The binder covers a largely helical surface of its target, the allosteric (dimerisation) domain of a bacterial protein of the 2-isopropylmalate synthase LeuA type. Nonpolar side chains line this surface, with charged and polar ones around them.

Target sequence: MEASGGGPVDASFQAIEKAINSGSHLLLYSVNNITSGTDAQGEVTVRLEKDGLIVNGQGADTDIVIASAMAYINALNKLMTSMERQHPQV

Starting minibinder, 80 residues: SEEDEVYELPVPTPNGEVVIRFRPSENVIEIRGRGAGPYALAFAAYALDDRDPEEVKEKLRRLKEMLEEVVENIEEARRR

This is the structural model for those sequences.
């Protein structure tokens, strides 16, 4: 039985978004298994969009749940920082 | 030592909270969103390795700190 993939993770991002209310939308969730010796790692890329602004976040961990959450948080942080730059008077 | 331990880290958010949960006995990590509506499961997965539970807890504490920071940024942006 597979516990990873796009379906359950997409629902997971939507559930977190309801709590956070960032206004962002998931455009891309990509998992690359980075196999190194005996410890497989997953690299996750999350692409978020809000108001035309698109950012990428990345996370890597042997636990794919942690990697996914890190990637999402990384993308959210970039999104918030980018919005501040777009909304200053200058 | 504790076979039914549940390690929980709640993070308050504008519309509710995000709860990070780890059950070492089953090696299960859950990240759940709790908003203005009913709770929903955000992430759940089984890890298949023999990971040291204390290392996982440390990673989750770091994840909580990262999440707290982004929530603060979101709240600040909403005030502007």
């Amino acid at each position: 039985m597979e516990a990873s993939g796009g379906g359950p993770v997409d629902a997971s991002f939507q559930a977190i978004e309801k709590a956070i209310n960032s206004g962002s939308h998931l455009l891309l969730y990509s998992v690359n298994n980075i196999t190194s010796g005996t410890d497989a790692q997953g690299e996750v890329t999350v692409r978020l969009e809000k108001d035309g602004l698109i950012v990428n976040g990345q996370g890597a961990d042997t636990d794919i749940v942690i990697a996914s959450a890190m990637a999402y948080i990384n993308a959210l942080n970039k999104l918030m920082t980018s919005m501040e730059r777009q909304h200053p008077q200058v | 030592s504790e076979e039914d331990e549940v390690y929980e880290l709640p993070v308050p958010t504008p519309n509710g909270e995000v709860v990070i949960r780890f059950r070492p006995s089953e090696n299960v990590i859950e990240i759940r969103g709790r908003g203005a509506g009913p709770y929903a499961l955000a992430f759940a997965a089984y890890a298949l390795d023999d990971r040291d539970p204390e290392e996982v807890k440390e990673k989750l504490r770091r994840l909580k700190e990262m999440l707290e920071e982004v929530v603060e940024n979101i709240e600040e942006a909403r005030r502007r």

All structures and changes in binding described here come from computation, and none is measured. Each step tests substitutions against the parent sequence, the best design up to that point.

## Step 1: Asn15 and Arg78

Could N15H/R78Y boost the binder's predicted affinity for the target?

Result: No, it is predicted to reduce binding sharply. In the parent, binder Asn15 hydrogen-bonds from a loop to the backbone of target Lys18 and Ala19, while binder helix residue Arg78 only grazes target Asn21. The variant cannot be placed reliably, so its contacts are unknown.

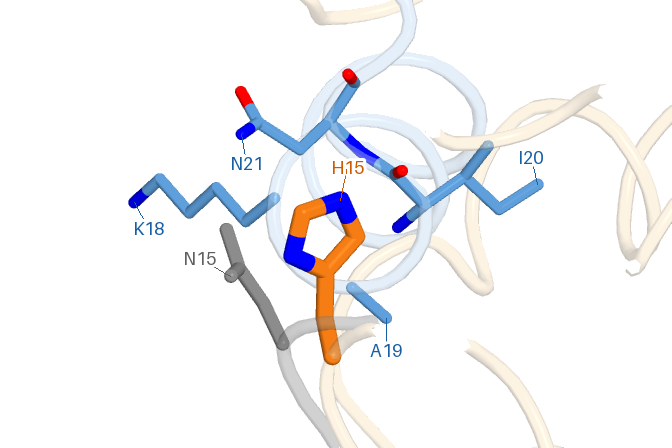
N15H overlaid on the parent's pose, with the old side chain gray, the new one orange, and target Lys18, Ala19, Ile20 and Asn21 blue. Here and below, any dashes link polar atoms that lie close in one sampled model; only those that persist from model to model count as bonds in the text.

## Step 2: Glu17 and Phe43

Is E17V/F43V expected to enhance or reduce affinity?

Result: It is expected to reduce it greatly. Binder Phe43, on strand 4, rests against target Phe13, Ile16, Val65 and Ser68, whereas binder Glu17 hardly reaches the target. Valine probably cannot fill the ring's space, though the variant has no dependable pose to confirm this.

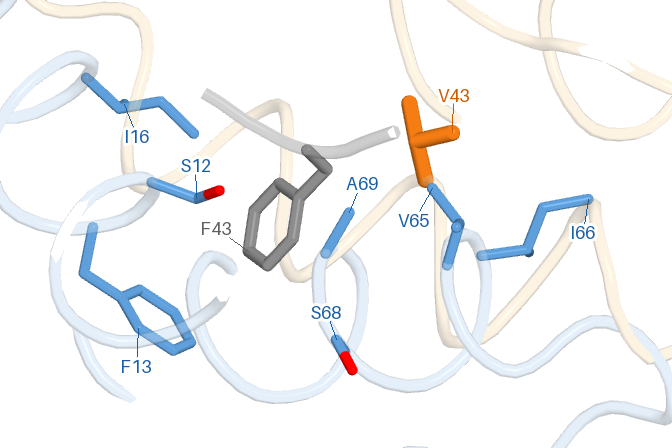
F43V overlaid on the parent's pose, near target Phe13, Ile16, Val65 and Ser68.

## Step 3: Leu67 and Val70

For binding, is L67I/V70A an upgrade or a downgrade?

Result: A predicted downgrade. Both binder helix residues touch target Ile73, and Val70 also meets target Leu76 and Asn77. Lost nonpolar contact is a plausible cause, but the variant's placement is uncertain.

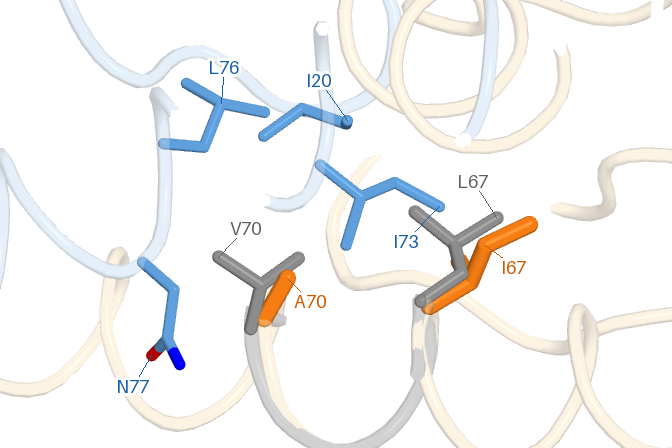
L67I/V70A overlaid on the parent's pose, near target Ile20, Ile73, Leu76 and Asn77.

## Step 4: Ala40

Does A40D disrupt association with the target?

Result: No, predicted association is strongly promoted, and A40D is carried forward. Binder loop residue Ala40 only brushes target Ala15, but aspartate forms a salt bridge with target Lys18. The pose shifts: binder Ala42 and Ala44 gain contacts along the target's first helix, while binder Pro14 and Asn15 lose some. The charge pair probably anchors this arrangement.

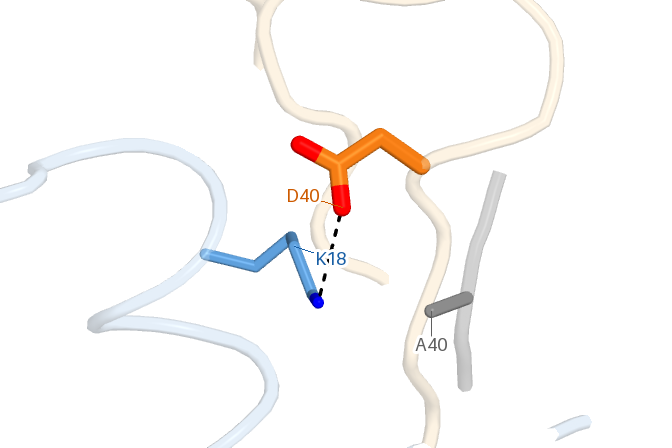
A40D beside target Lys18, with the old binder overlaid on the new pose.

## Step 5: Arg34 and Leu41

Could R34L/L41Y strengthen modelled binding?

Result: Yes, it is predicted to, and both substitutions join the parent sequence. Before and after, these binder strand positions only skim the target around Lys18, so the contacts do not explain the gain. Removing a positive charge near that lysine may help, but neither substitution is tested alone.

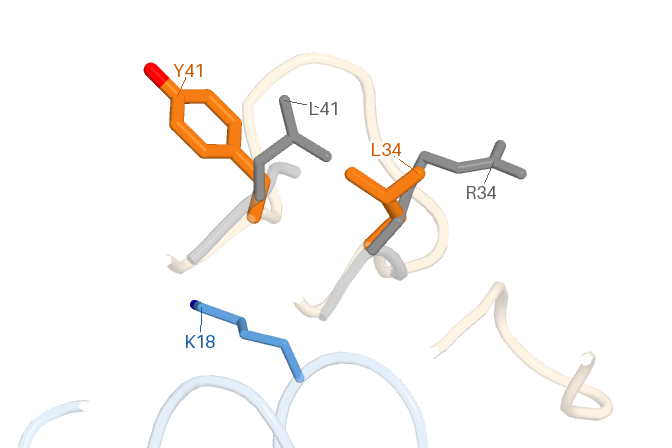
R34L/L41Y near target Lys18.

## Step 6: Leu60 and Val70

Should we expect L60I/V70L to enhance or reduce affinity?

Result: It is expected to enhance it, and both are kept. Binder Leu70 retains valine's contacts with target Ile20, Leu76 and Asn77 and also reaches Ile73. Binder Ile60 makes only a glancing contact with target Ile66. The longer side chain at 70 plausibly fills this mostly nonpolar patch better, although the pair shares the credit.

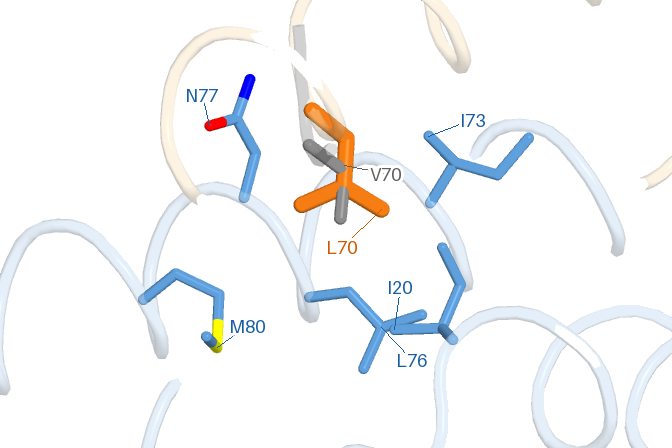
V70L among target Ile20, Ile73, Leu76, Asn77 and Met80.

## Step 7: Arg51 and Lys59

Is the R51V/K59D variant an upgrade or a downgrade?

Result: A large downgrade in predicted binding. Binder Lys59 forms a salt bridge with target Asp61 and a hydrogen bond with target Thr62. Aspartate holds neither, and the binder sits differently. Binder position 51 is marginal in both designs, so charge reversal at 59 is the likelier cause.

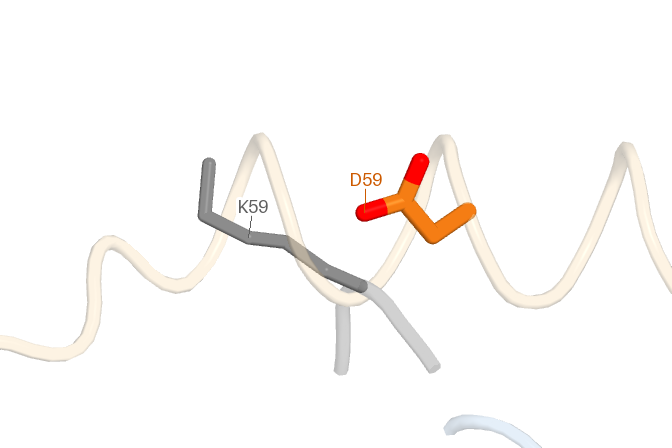
K59D, with the old binder overlaid on the new pose.

## Step 8: Gly33

Does G33N disrupt the complex?

Result: Yes, modelled association is severely disrupted. Binder Gly33, on strand 3, lies just within reach of target Ala15, Lys18 and Ala19. Asparagine adds a hydrogen bond to the Ala15 backbone, but other contacts rearrange, and binder Tyr46 loses its hydrogen bond to target Asp63. A side chain here may crowd the interface.

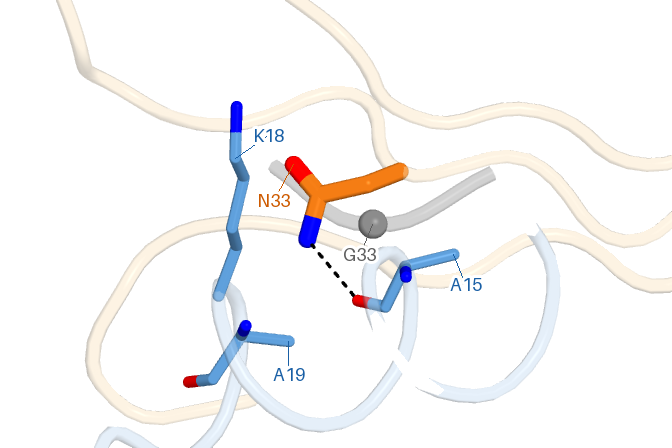
G33N beside target Ala15, Lys18 and Ala19.

## Step 9: Glu17 and Ala44

Could E17A/A44S boost computed binding?

Result: No, binding is predicted to stay level, and the parent stands. Binder Ser44 keeps alanine's contacts with target Ala11 and Ser12, adding hydrogen bonds to Ser12 and the target's Pro8 backbone. These may only repay the cost of shedding water. Binder position 17 remains peripheral.

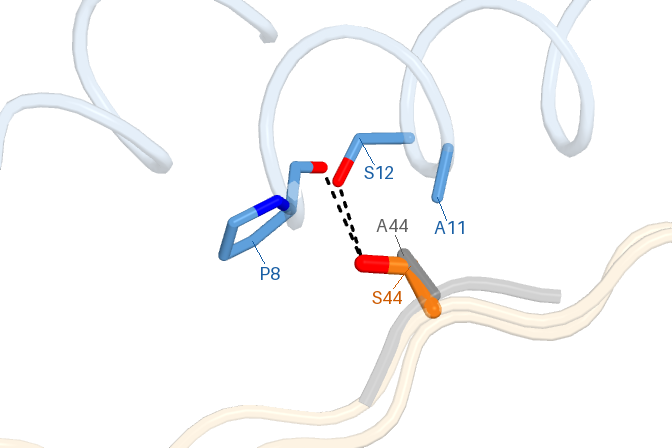
A44S beside target Pro8, Ala11 and Ser12.

## Step 10: Gly35 and Tyr46

Is G35W/Y46L expected to be affinity-enhancing or affinity-reducing?

Result: Expected to be reducing. Binder Tyr46, on strand 4, lies against target Pro8, Asp63 and Val65 and hydrogen-bonds to Asp63. Leucine keeps only Val65. That loss may outweigh the new contact between binder Trp35 and target Lys18.

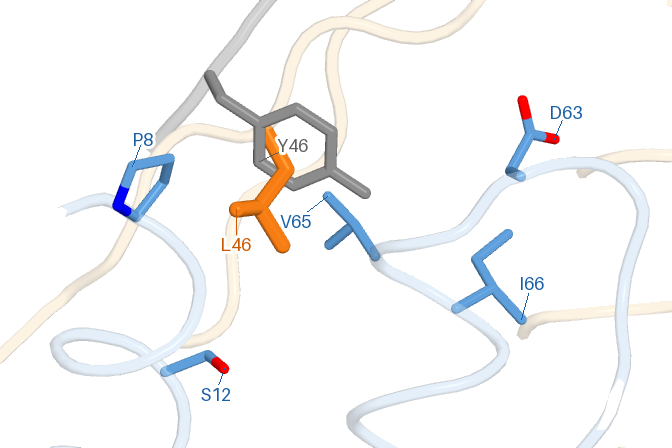
Y46L near target Pro8, Asp63 and Val65.

## Step 11: Leu63

Does L63Y upgrade or downgrade binding?

Result: A computed downgrade. Binder Leu63, on the helix, nestles against target Ala69, Met70 and Ile73. Tyrosine loses Met70, as does neighbouring binder Arg62, suggesting that a bulky ring with a polar tip fits this nonpolar spot poorly.

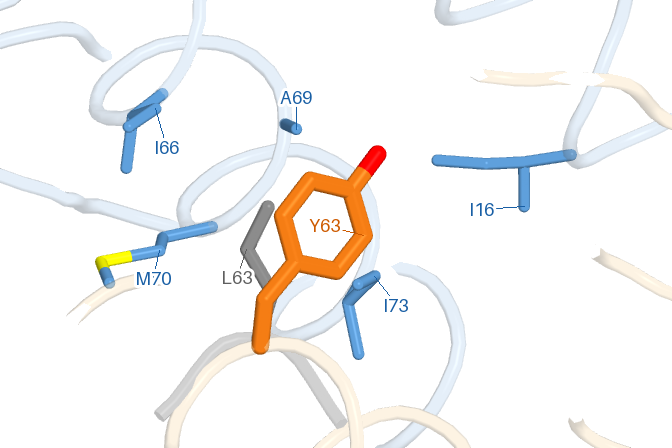
L63Y facing target Ala69, Met70 and Ile73.

## Step 12: Tyr46

Does Y46H disturb association?

Result: Yes, association is predicted to weaken. Binder His46 still touches target Pro8 and Val65 and hydrogen-bonds to target Asp63, but no longer lies snugly against that aspartate. The hydrogen bond alone seems insufficient without tyrosine's larger ring.

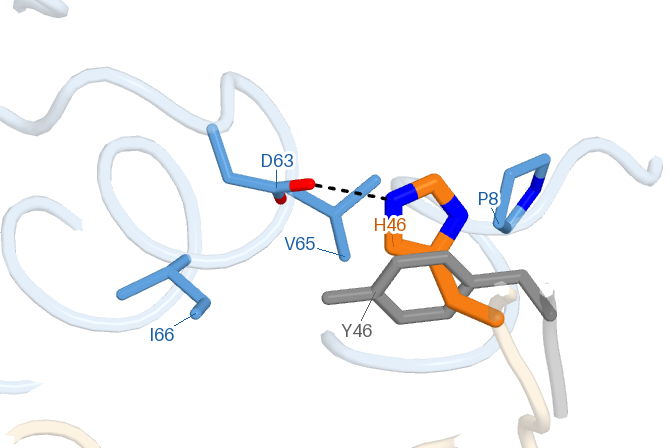
Y46H near target Pro8, Asp63 and Val65.

## Step 13: Leu70 and Ala77

Could L70H/A77S tighten predicted binding?

Result: No, it is expected to weaken it. Binder His70 gains target Met80 and a hydrogen bond to target Asn77, yet loses Ile73. Binder Ser77 touches target Glu84 just as alanine does. A polar ring probably suits the patch less than leucine, and binder Tyr46 also lets go of target Asp63.

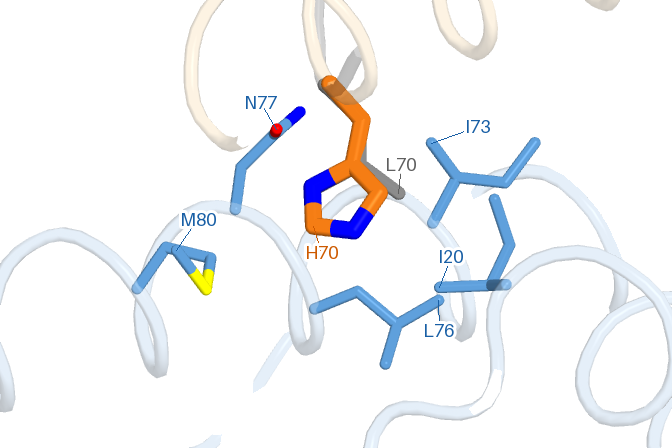
L70H among target Ile20, Ile73, Leu76, Asn77 and Met80.

## Step 14: Arg51 and Met66

Is R51Y/M66R expected to raise or lower affinity?

Result: Expected to do neither, so the parent is retained. Binder Arg66 preserves methionine's contacts with target Met70 and Ile73, presumably through its hydrocarbon stem. Binder Tyr51 gives up only a faint contact with target Thr62.

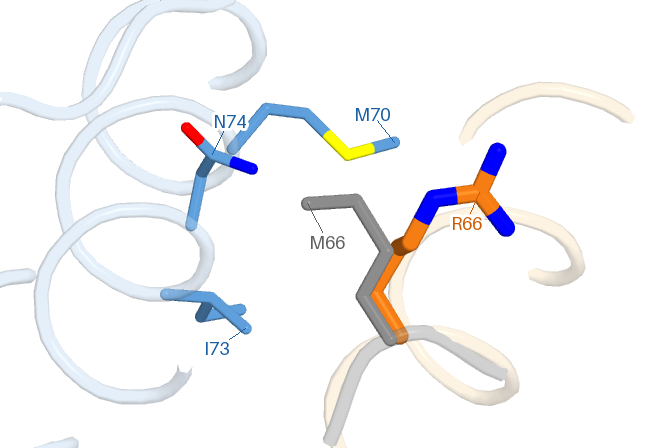
M66R beside target Met70, Ile73 and Asn74.

## Step 15: Gly33 and Tyr46

For binding, is G33A/Y46A an upgrade or a downgrade?

Result: A predicted downgrade. Binder Ala46 still meets target Pro8 and Val65 but loses Asp63, while binder Ala33 presses on target Ala15. Earlier substitutions at each position fare poorly alone, so either could contribute.

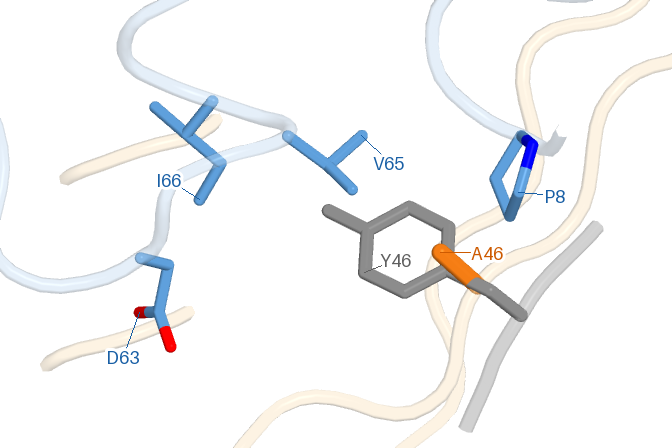
Y46A near target Pro8, Asp63 and Val65.

## Step 16: Leu70

Does L70A disrupt the binder's association with the target?

Result: Yes, predicted association suffers greatly. Binder Ala70 retains target Asn77 but cannot reach Ile20, Ile73 or Leu76. Binder Tyr46 also trades target Asp63 for hydrogen bonds to Pro8 and Ser12. This lone substitution supports the inference that position 70 needs nonpolar bulk.

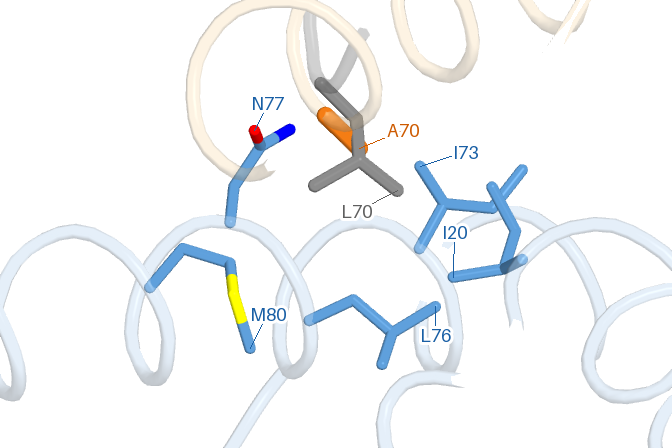
L70A among target Ile20, Ile73, Leu76 and Asn77.

## Step 17: Pro12

Could P12D boost modelled affinity?

Result: No, a steep drop is predicted. Neither residue at this position on binder strand 1 keeps a stable hold on the target, so direct contacts offer no explanation. Proline may help maintain the binder's shape, since binder Tyr46 loses target Asp63 in the variant.

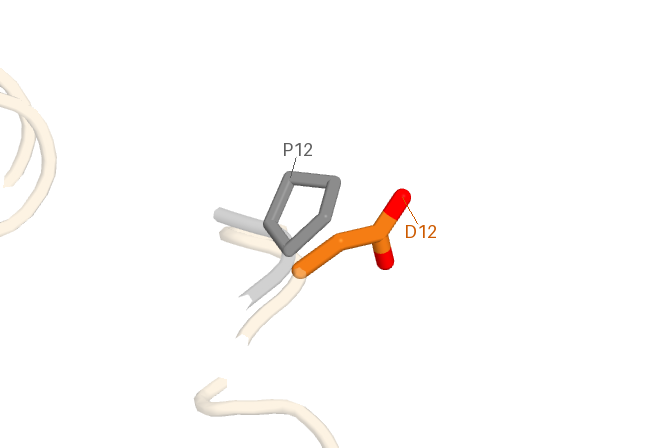
P12D on the binder.

## Step 18: Met66 and Asn73

Is M66R/N73R expected to enhance or reduce affinity?

Result: It is expected to reduce it greatly. Binder Asn73 hydrogen-bonds to target Asn77, whereas arginine finds no lasting partner. The pose changes, with binder Arg66 leaving target Ile73 and pairing with target Asp61. Because M66R is tolerated in step 14, suspicion falls on N73R or the combination.

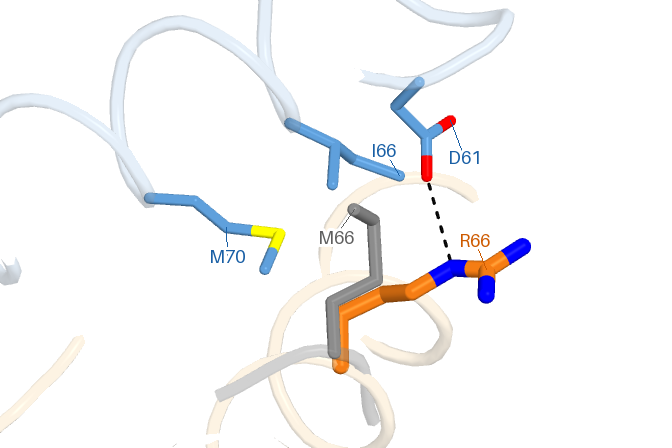
M66R near target Asp61, Ile66 and Met70, with the old binder overlaid on the new pose.

## What does this target want?

The best design is the parent sequence established in step 6. It carries R34L/A40D/L41Y/L60I/V70L, ranks far above the start in predicted binding, and has a confidently modelled interface.

Final sequence: SEEDEVYELPVPTPNGEVVIRFRPSENVIEIRGLGAGPYDYAFAAYALDDRDPEEVKEKIRRLKEMLEELVENIEEARRR

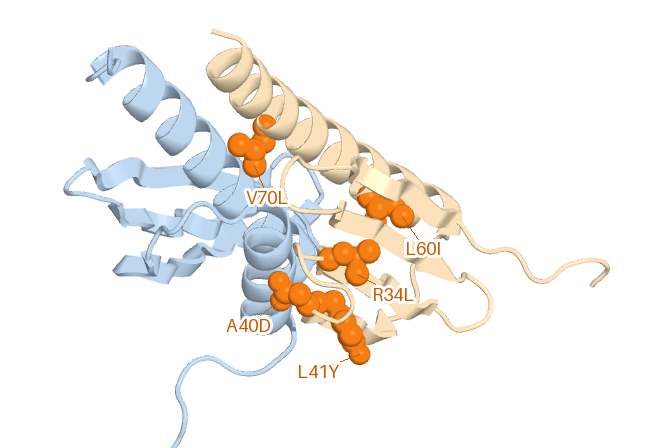
The final complex, with the target pale blue, the binder pale orange, and side chains that differ from the start as orange spheres.

The predictions favor a nonpolar face on the binder helix: Leu63 against target Ala69, Met70 and Ile73, and Leu70 against target Ile20, Ile73 and Leu76, with binder Met66 and Leu67 between them. Around this core they favor complementary polar partners: binder Asp40 for target Lys18, probably binder Lys59 for target Asp61 and binder Asn73 for target Asn77, and binder Tyr46, which offers target Asp63 both a broad ring and a hydrogen bond.

They disfavor a small or polar residue at binder position 70, tyrosine at 63, and probably a negative charge at 59. Binder Gly33 and Pro12 appear best left alone despite having little or no direct contact. An added hydrogen bond is no assurance of better predicted binding, especially when it comes at the expense of existing packing.